Client: A tyrosine sits on a loop at the binding site of this YchJ family protein from Pedobacter chitinilyticus. How does my nanobody meet it?

Target: MICSCSSGKPYAQCCEVYHLKEALPQSAELLMRSRYSAYALHLIDYLWDTTHPAKRQLYNKVDMAQWARANHWLKLEIVSAKKHVVEFKAYYQKGLQQYVHHERSQFKKEKEQWYYFSGDHFH

Starting nanobody: QVQLVESVGGLVQPGDSLRLSCAASGPTFDDYNFAWFRQVPGKEREFVSHIRKSGRTAYADSVEGRFTISRDSAKRTVYLQMNTLAPEDTAAYYCAATQSDSPSYFMVGVYDSWGQGTLVTVSS

The predicted pose of the binder on its target:
Amino acid sequence: MICSCSSGKPYAQCCEVYHLKEALPQSAELLMRSRYSAYALHLIDYLWDTTHPAKRQLYNKVDMAQWARANHWLKLEIVSAKKHVVEFKAYYQKGLQQYVHHERSQFKKEKEQWYYFSGDHFH
Amino acid sequence: QVQLVESVGGLVQPGDSLRLSCAASGPTFDDYNFAWFRQVPGKEREFVSHIRKSGRTAYADSVEGRFTISRDSAKRTVYLQMNTLAPEDTAAYYCAATQSDSPSYFMVGVYDSWGQGTLVTVSS
């Protein structure tokens, strides 16, 4: 099975090791790919656990689950990737309508672990 | 795109209550999630409160327990009930809307429709 993060790699050799907590993503980009794949696989605890502790309380797991389950996740395009900033386009479908979520996301590393911190949404 | 118009704000004393309303016109009201943001001159817009299509709500820590967001589909209106107002609540208040169900409801960039803002002043 090819990984839903659009890396072109098999899932077992891409995001699965992170989802099973057998390894930690070593870059902001790898974390972003693993979070996209987690949305596609409805792995809500992974999304929660990889959200920076300072920002978690602004989120709701029910809302995360609802958004993940309501959409068919089509592909991920990485526009640019820097140490702490990843700009991406997430393509998804809800019903018959296709959408693009375009975001420039900030990531922080705490105690050797990368976390999603915030993002700017483009329209 | 939905058009949003906030009610007239006001000048109030500390401890007072004030209710803002946001009238929504245009596309179907029930397809939108709504939020209130506020802005003090020279600062970024700050998240205040959010209400989903489902009726689920969320609040910034600074207002939780004092402010209540609600929506009325029949009147196509979103409300912000502000209780126990303090000088720190002085700001321009903005109603915002989006059709997105993104869990990042506290981020300004999620919202693509905005009211013109209404000033609330809490005197000292």

Consultant: That is Tyr59, numbering each chain sequentially rather than by an antibody scheme. The binder's CDR3 loop covers it, while Arg52 and Arg56 in CDR2 form salt bridges with target Asp63. All structures and binding outcomes here are computed predictions, not measurements.

Client: The first trial is S102H/S104F/Y105F/V110G, in CDR3. Binder Ser104 hydrogen-bonds to target Tyr59, and Tyr105 to the Leu58 backbone. Ser102 grazes target Trp67, and Val110 grazes His121 and His123. Does this variant enhance binding?

Consultant: No, it is predicted to reduce binding, so the start remains the working design. No reliable pose emerges. Losing the hydrogen-bonding hydroxyls may matter, but no mutation is isolated.

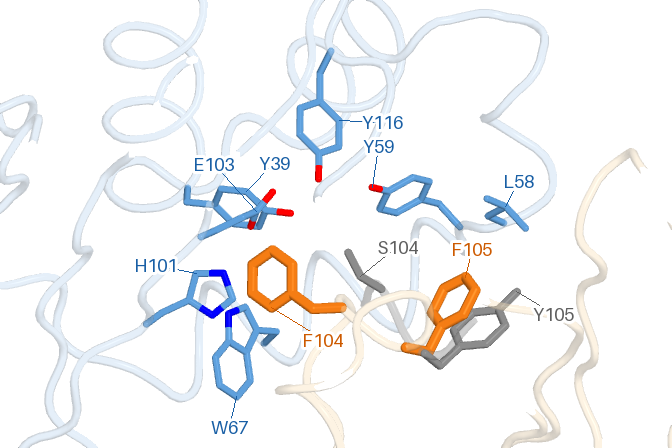
S104F/Y105F near target Leu58 and Tyr59, with old side chains gray, new ones orange and target residues blue. Here and below, any dashes link polar atoms that lie close in one sampled model; the text follows the consensus of the predictions, so the two can differ.

Client: Binder Pro103 nestles against target Tyr59, Asp63, Met64 and Trp67. Would P103T bind weaker or stronger?

Consultant: Weaker, the prediction says, with no dependable placement. Proline's ring probably both fits this largely nonpolar patch and stiffens CDR3.

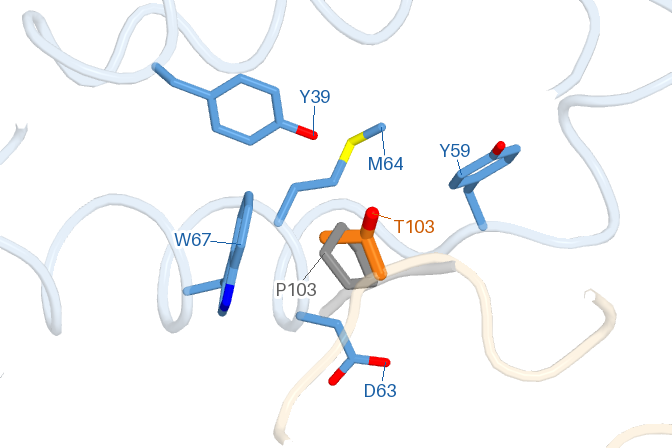
P103T beside target Tyr59, Met64 and Trp67.

Client: Binder Val110 only brushes target His121 and His123. Would V110I hurt how the nanobody sticks?

Consultant: No, it is predicted to help, and it joins the working design. Isoleucine rests against target His121, presumably because its extra carbon extends its reach.

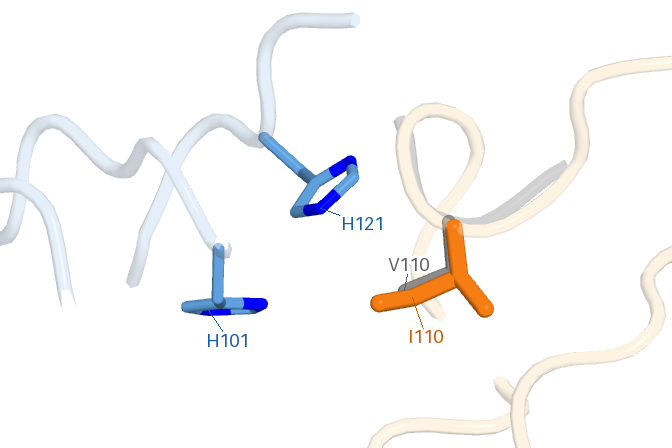
V110I beside target His101 and His121.

Client: In CDR3, Met107 lies on the target's strand at Tyr116, Ser118 and Gly119. Does M107E hold on as well?

Consultant: Yes, even better in the model, so it is kept. Glutamate leans on target His121, and binder Arg56 picks up contact with Val62. Binder Gly109 and Tyr111 lose backbone hydrogen bonds to target His121 and His123, respectively, so the contacts do not readily explain the gain.

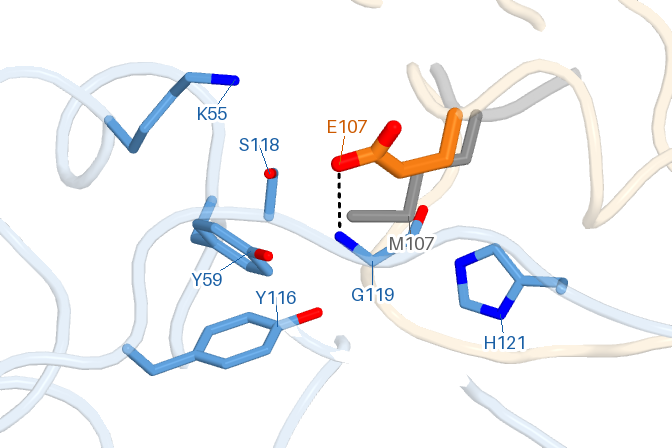
M107E among target Lys55, Tyr116, Ser118 and His121.

Client: Binder Phe106 covers target Leu58 and Tyr59. Is F106D likely to hurt the interaction?

Consultant: Yes, the predicted loss is large, and phenylalanine stays. The nanobody finds no convincing pose. In this design, a small charged group probably cannot make up for the ring's nonpolar contact.

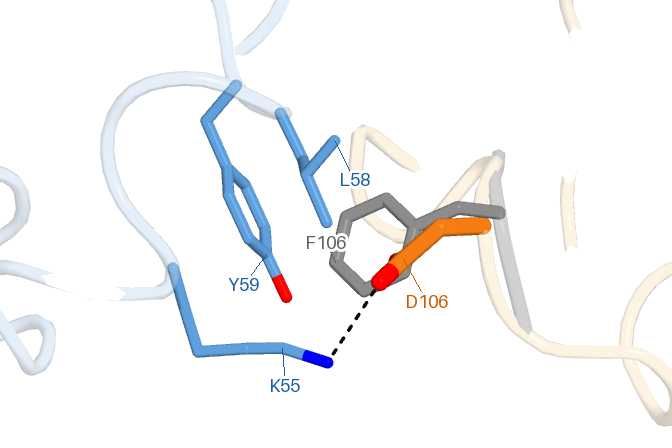
F106D beside target Lys55, Leu58 and Tyr59.

Client: Binder Ser102 now sits against target Trp67. Does S102G enhance binding?

Consultant: No, it reduces predicted binding. Glycine hardly reaches that tryptophan, and having no side chain may also loosen the loop.

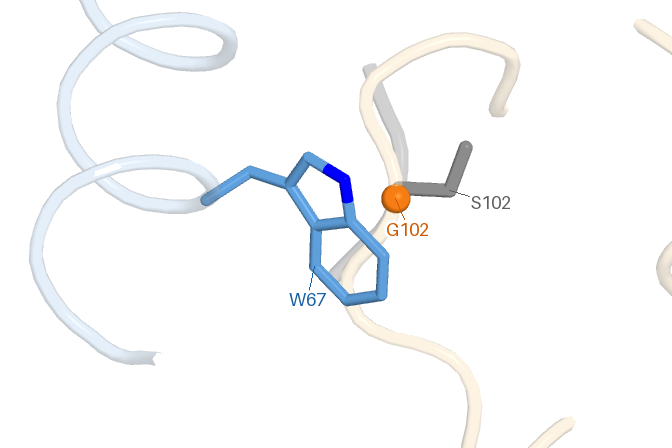
S102G beside target Trp67.

Client: Next is T28N/S100T/S104W/I110V. Thr28 in CDR1 and Ser100 in CDR3 have no lasting contacts, Ser104 bonds to target Tyr59, and Ile110 touches target His121. Weaker or stronger?

Consultant: Weaker, as modelled, so none is kept. Binder Trp104 reaches target Tyr39, Tyr59, Trp67, His101, Tyr116 and His121, and framework Phe47 meets target Leu58. However, binder Asp101 loses its salt bridge to target Lys94, and Arg56 leaves target Val62. The bulky ring may shift the nanobody, though the blame cannot be assigned.

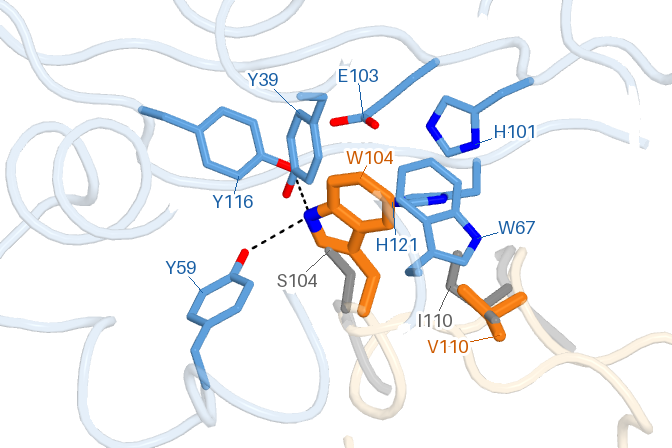
S104W/I110V among target Tyr39, Tyr59, Trp67 and His121.

Client: Would P103S hurt, given that the binder's proline lies against target Tyr59, Asp63, Met64 and Trp67?

Consultant: Yes, it is predicted to hurt badly, leaving the pose uncertain. Threonine and serine both fall short, which suggests that a small polar side chain cannot replace the ring's shape and rigidity.

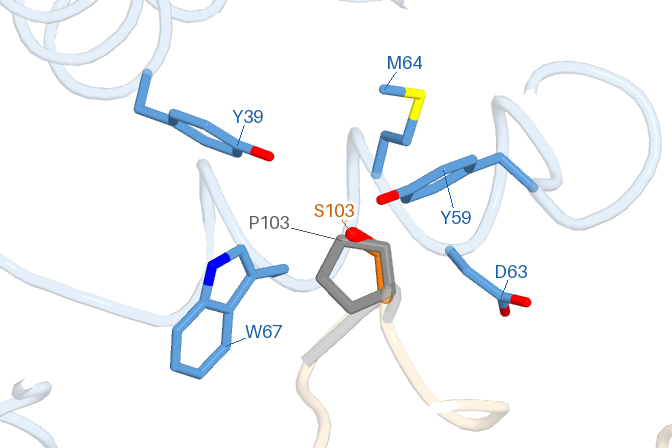
P103S beside target Tyr59, Asp63, Met64 and Trp67.

Client: Take R56K/D101E/S102L/S104Y. Binder Arg56 and Asp101 pair with target Asp63 and Lys94, while Ser102 and Ser104 meet target Trp67 and Tyr59. Does it hold on as well as before?

Consultant: No, it is expected to hold far less well, and no trustworthy pose appears. The charges are preserved, so altered salt bridge geometry or crowding around binder Pro103 might be responsible.

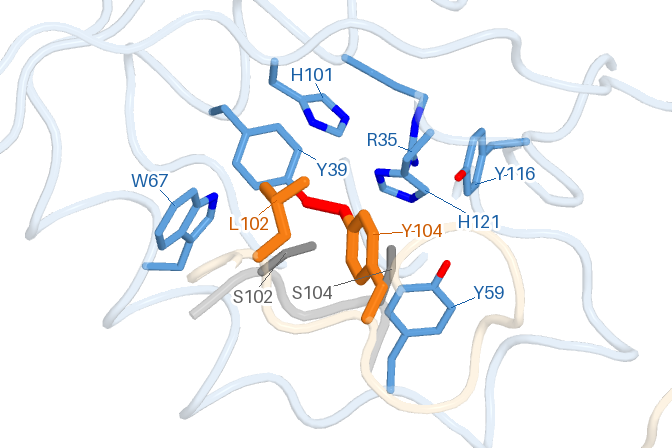
S102L/S104Y among target Tyr39, Tyr59 and Trp67.

Client: The backbone of binder Gly109 hydrogen-bonds to target His123. Is G109S likely to hurt?

Consultant: No, it should help, by the prediction, and it enters the working design. Serine keeps that bond, touches target Asp120 and His121, and hydrogen-bonds to the His121 backbone. That plausibly fastens CDR3 to the strand.

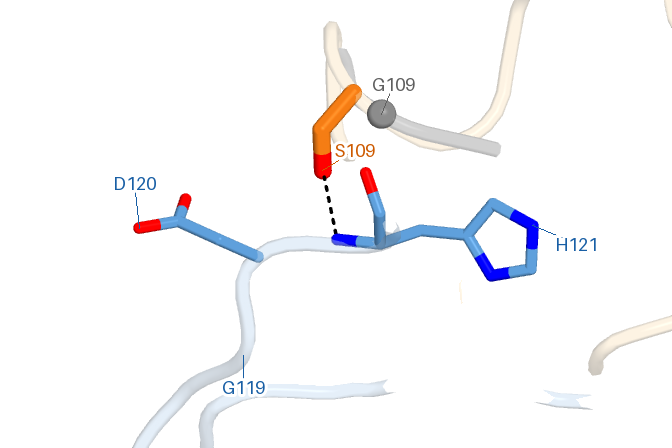
G109S beside target Gly119, Asp120 and His121.

Client: Binder Phe106 still rests on target Leu58 and Tyr59. With Ser109 in place, does F106D enhance binding?

Consultant: No, it sharply reduces predicted binding, again without a settled pose. The added strand contacts apparently do not compensate for the missing ring.

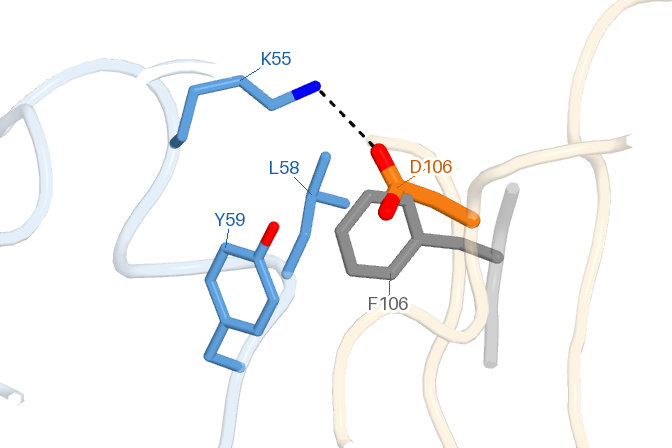
F106D near target Lys55, Leu58 and Tyr59.

Client: Binder Ser104 hydrogen-bonds to target Tyr59. Would S104W alone bind weaker or stronger than the working design?

Consultant: Much weaker in the model, so it is dropped. Tryptophan spreads across the target's aromatic patch, hydrogen-bonding to Tyr59 and Tyr116. Yet binder Ser102 loses target Trp67, and binder Pro103 loses Asp63. In this loop, the ring seems to gain its contacts at its neighbours' expense.

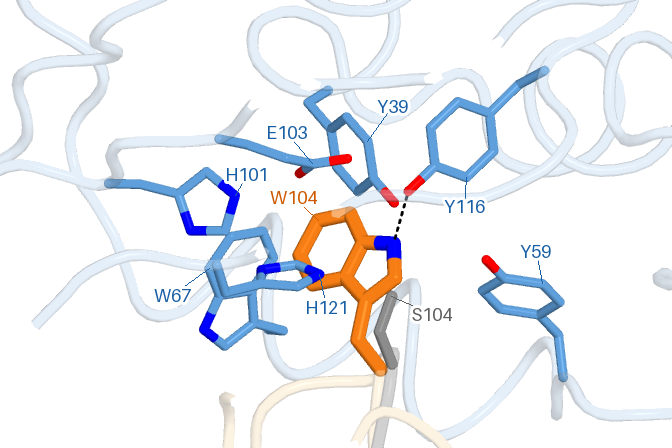
S104W among target Tyr39, Tyr59, Trp67 and Tyr116.

Client: Now S102N/S104W/F106D/D112Q, all in CDR3. Ser102 touches target Trp67, Ser104 bonds to Tyr59, Phe106 covers Leu58 and Tyr59, and Asp112 lies against His123. Would this hurt?

Consultant: No, it is predicted to help, and the whole set joins the working design. Binder Asn102 holds target Trp67, while Trp104 hydrogen-bonds to target Tyr39 and lies against Tyr59, Met64 and Tyr116. Binder Asp106 forms a salt bridge with target Lys55 and a hydrogen bond to Tyr59, and Gln112 bonds to target His123. The salt bridge to target Lys94 is lost.

S104W and F106D each fare badly alone, so context matters. Perhaps the smaller residue at 106 lets the tryptophan settle differently, but no single mutation can take the credit.

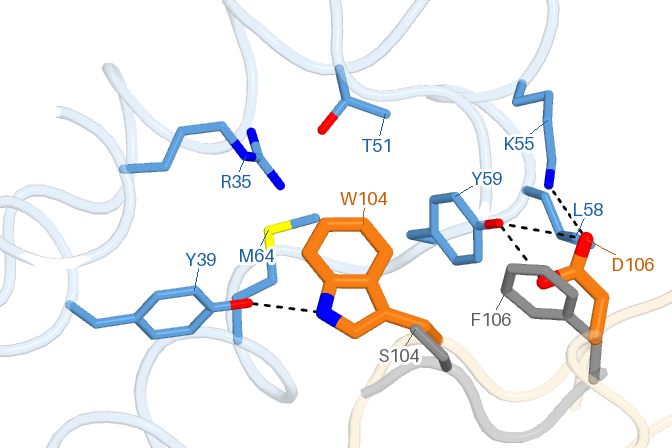
S104W/F106D among target Tyr39, Lys55, Tyr59 and Met64.

Client: Consider A58G/S100Y/D101N/D106S. Binder Ala58, in CDR2, grazes target Leu58, binder Ser100 and Asp101 graze Trp67, and Asp106 engages target Lys55, Leu58 and Tyr59. Does it still hold on as well?

Consultant: No, its computed hold is far poorer, with no credible pose. Serine cannot keep the salt bridge to target Lys55, which is one possible cause among these mutations.

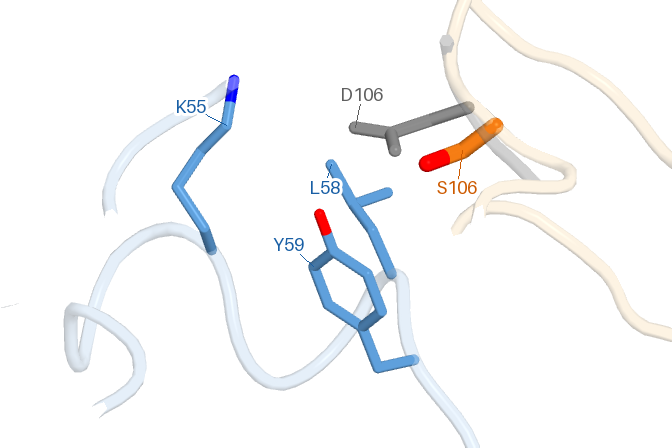
D106S beside target Lys55, Leu58 and Tyr59.

Client: Binder Ser109 touches target Asp120 and bonds to His121 and His123. Is S109Y likely to hurt?

Consultant: Yes, it is predicted to hurt, so serine stays. Tyrosine reaches target His101 and Gly119 and hydrogen-bonds to Glu103, but gives up the bonds to His121 and His123. Those probably matter more than the added reach.

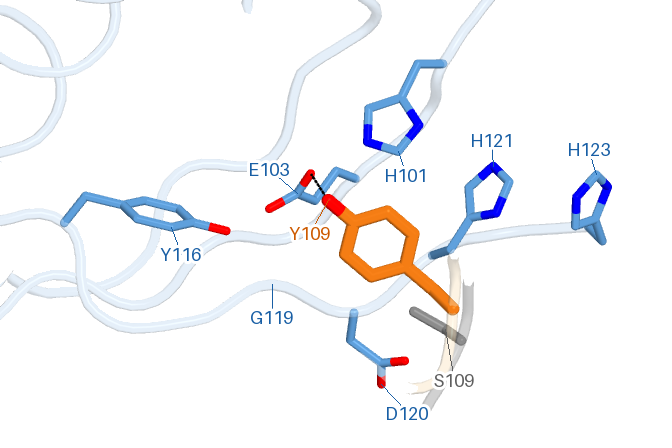
S109Y among target His101, Glu103, His121 and His123.

Client: Which design comes out best overall?

Consultant: The one carrying S102N/S104W/F106D/M107E/G109S/V110I/D112Q. It is predicted to bind far better than the start, though its modelled interface is only moderately certain.

Final nanobody: QVQLVESVGGLVQPGDSLRLSCAASGPTFDDYNFAWFRQVPGKEREFVSHIRKSGRTAYADSVEGRFTISRDSAKRTVYLQMNTLAPEDTAAYYCAATQSDNPWYDEVSIYQSWGQGTLVTVSS

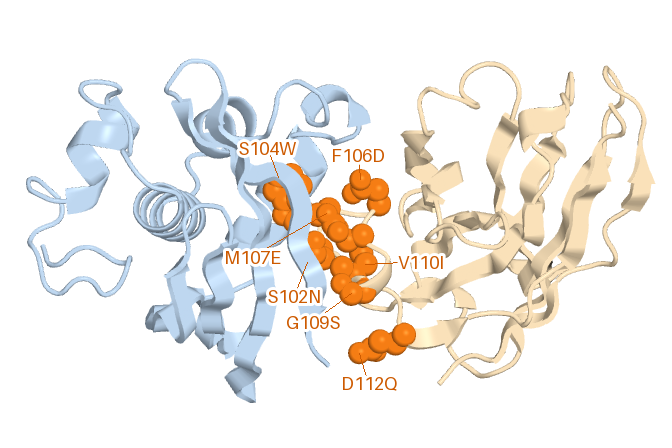
The final complex, with the target pale blue, the binder pale orange and side chains that differ from the start as orange spheres.

Client: What does this target want from a binder?

Consultant: The predictions favor a CDR3 with proline at 103, against target Met64 and Trp67, backed by CDR2 arginines paired with target Asp63. Binder Tyr105 keeps its bond to the target's Leu58 backbone. Tryptophan at 104 suits the aromatic patch, and aspartate at 106 suits target Lys55, but their benefit appears only as a set with Asn102 and Gln112.

Along the target's last strand, the predictions favor glutamate at binder position 107, which also pairs with target Lys55 in the final design, a small hydrogen-bonding serine at 109, and isoleucine at 110 against target His121. They disfavor serine or threonine at 103, glycine at 102, a bulky tyrosine at 109, and either S104W or F106D alone.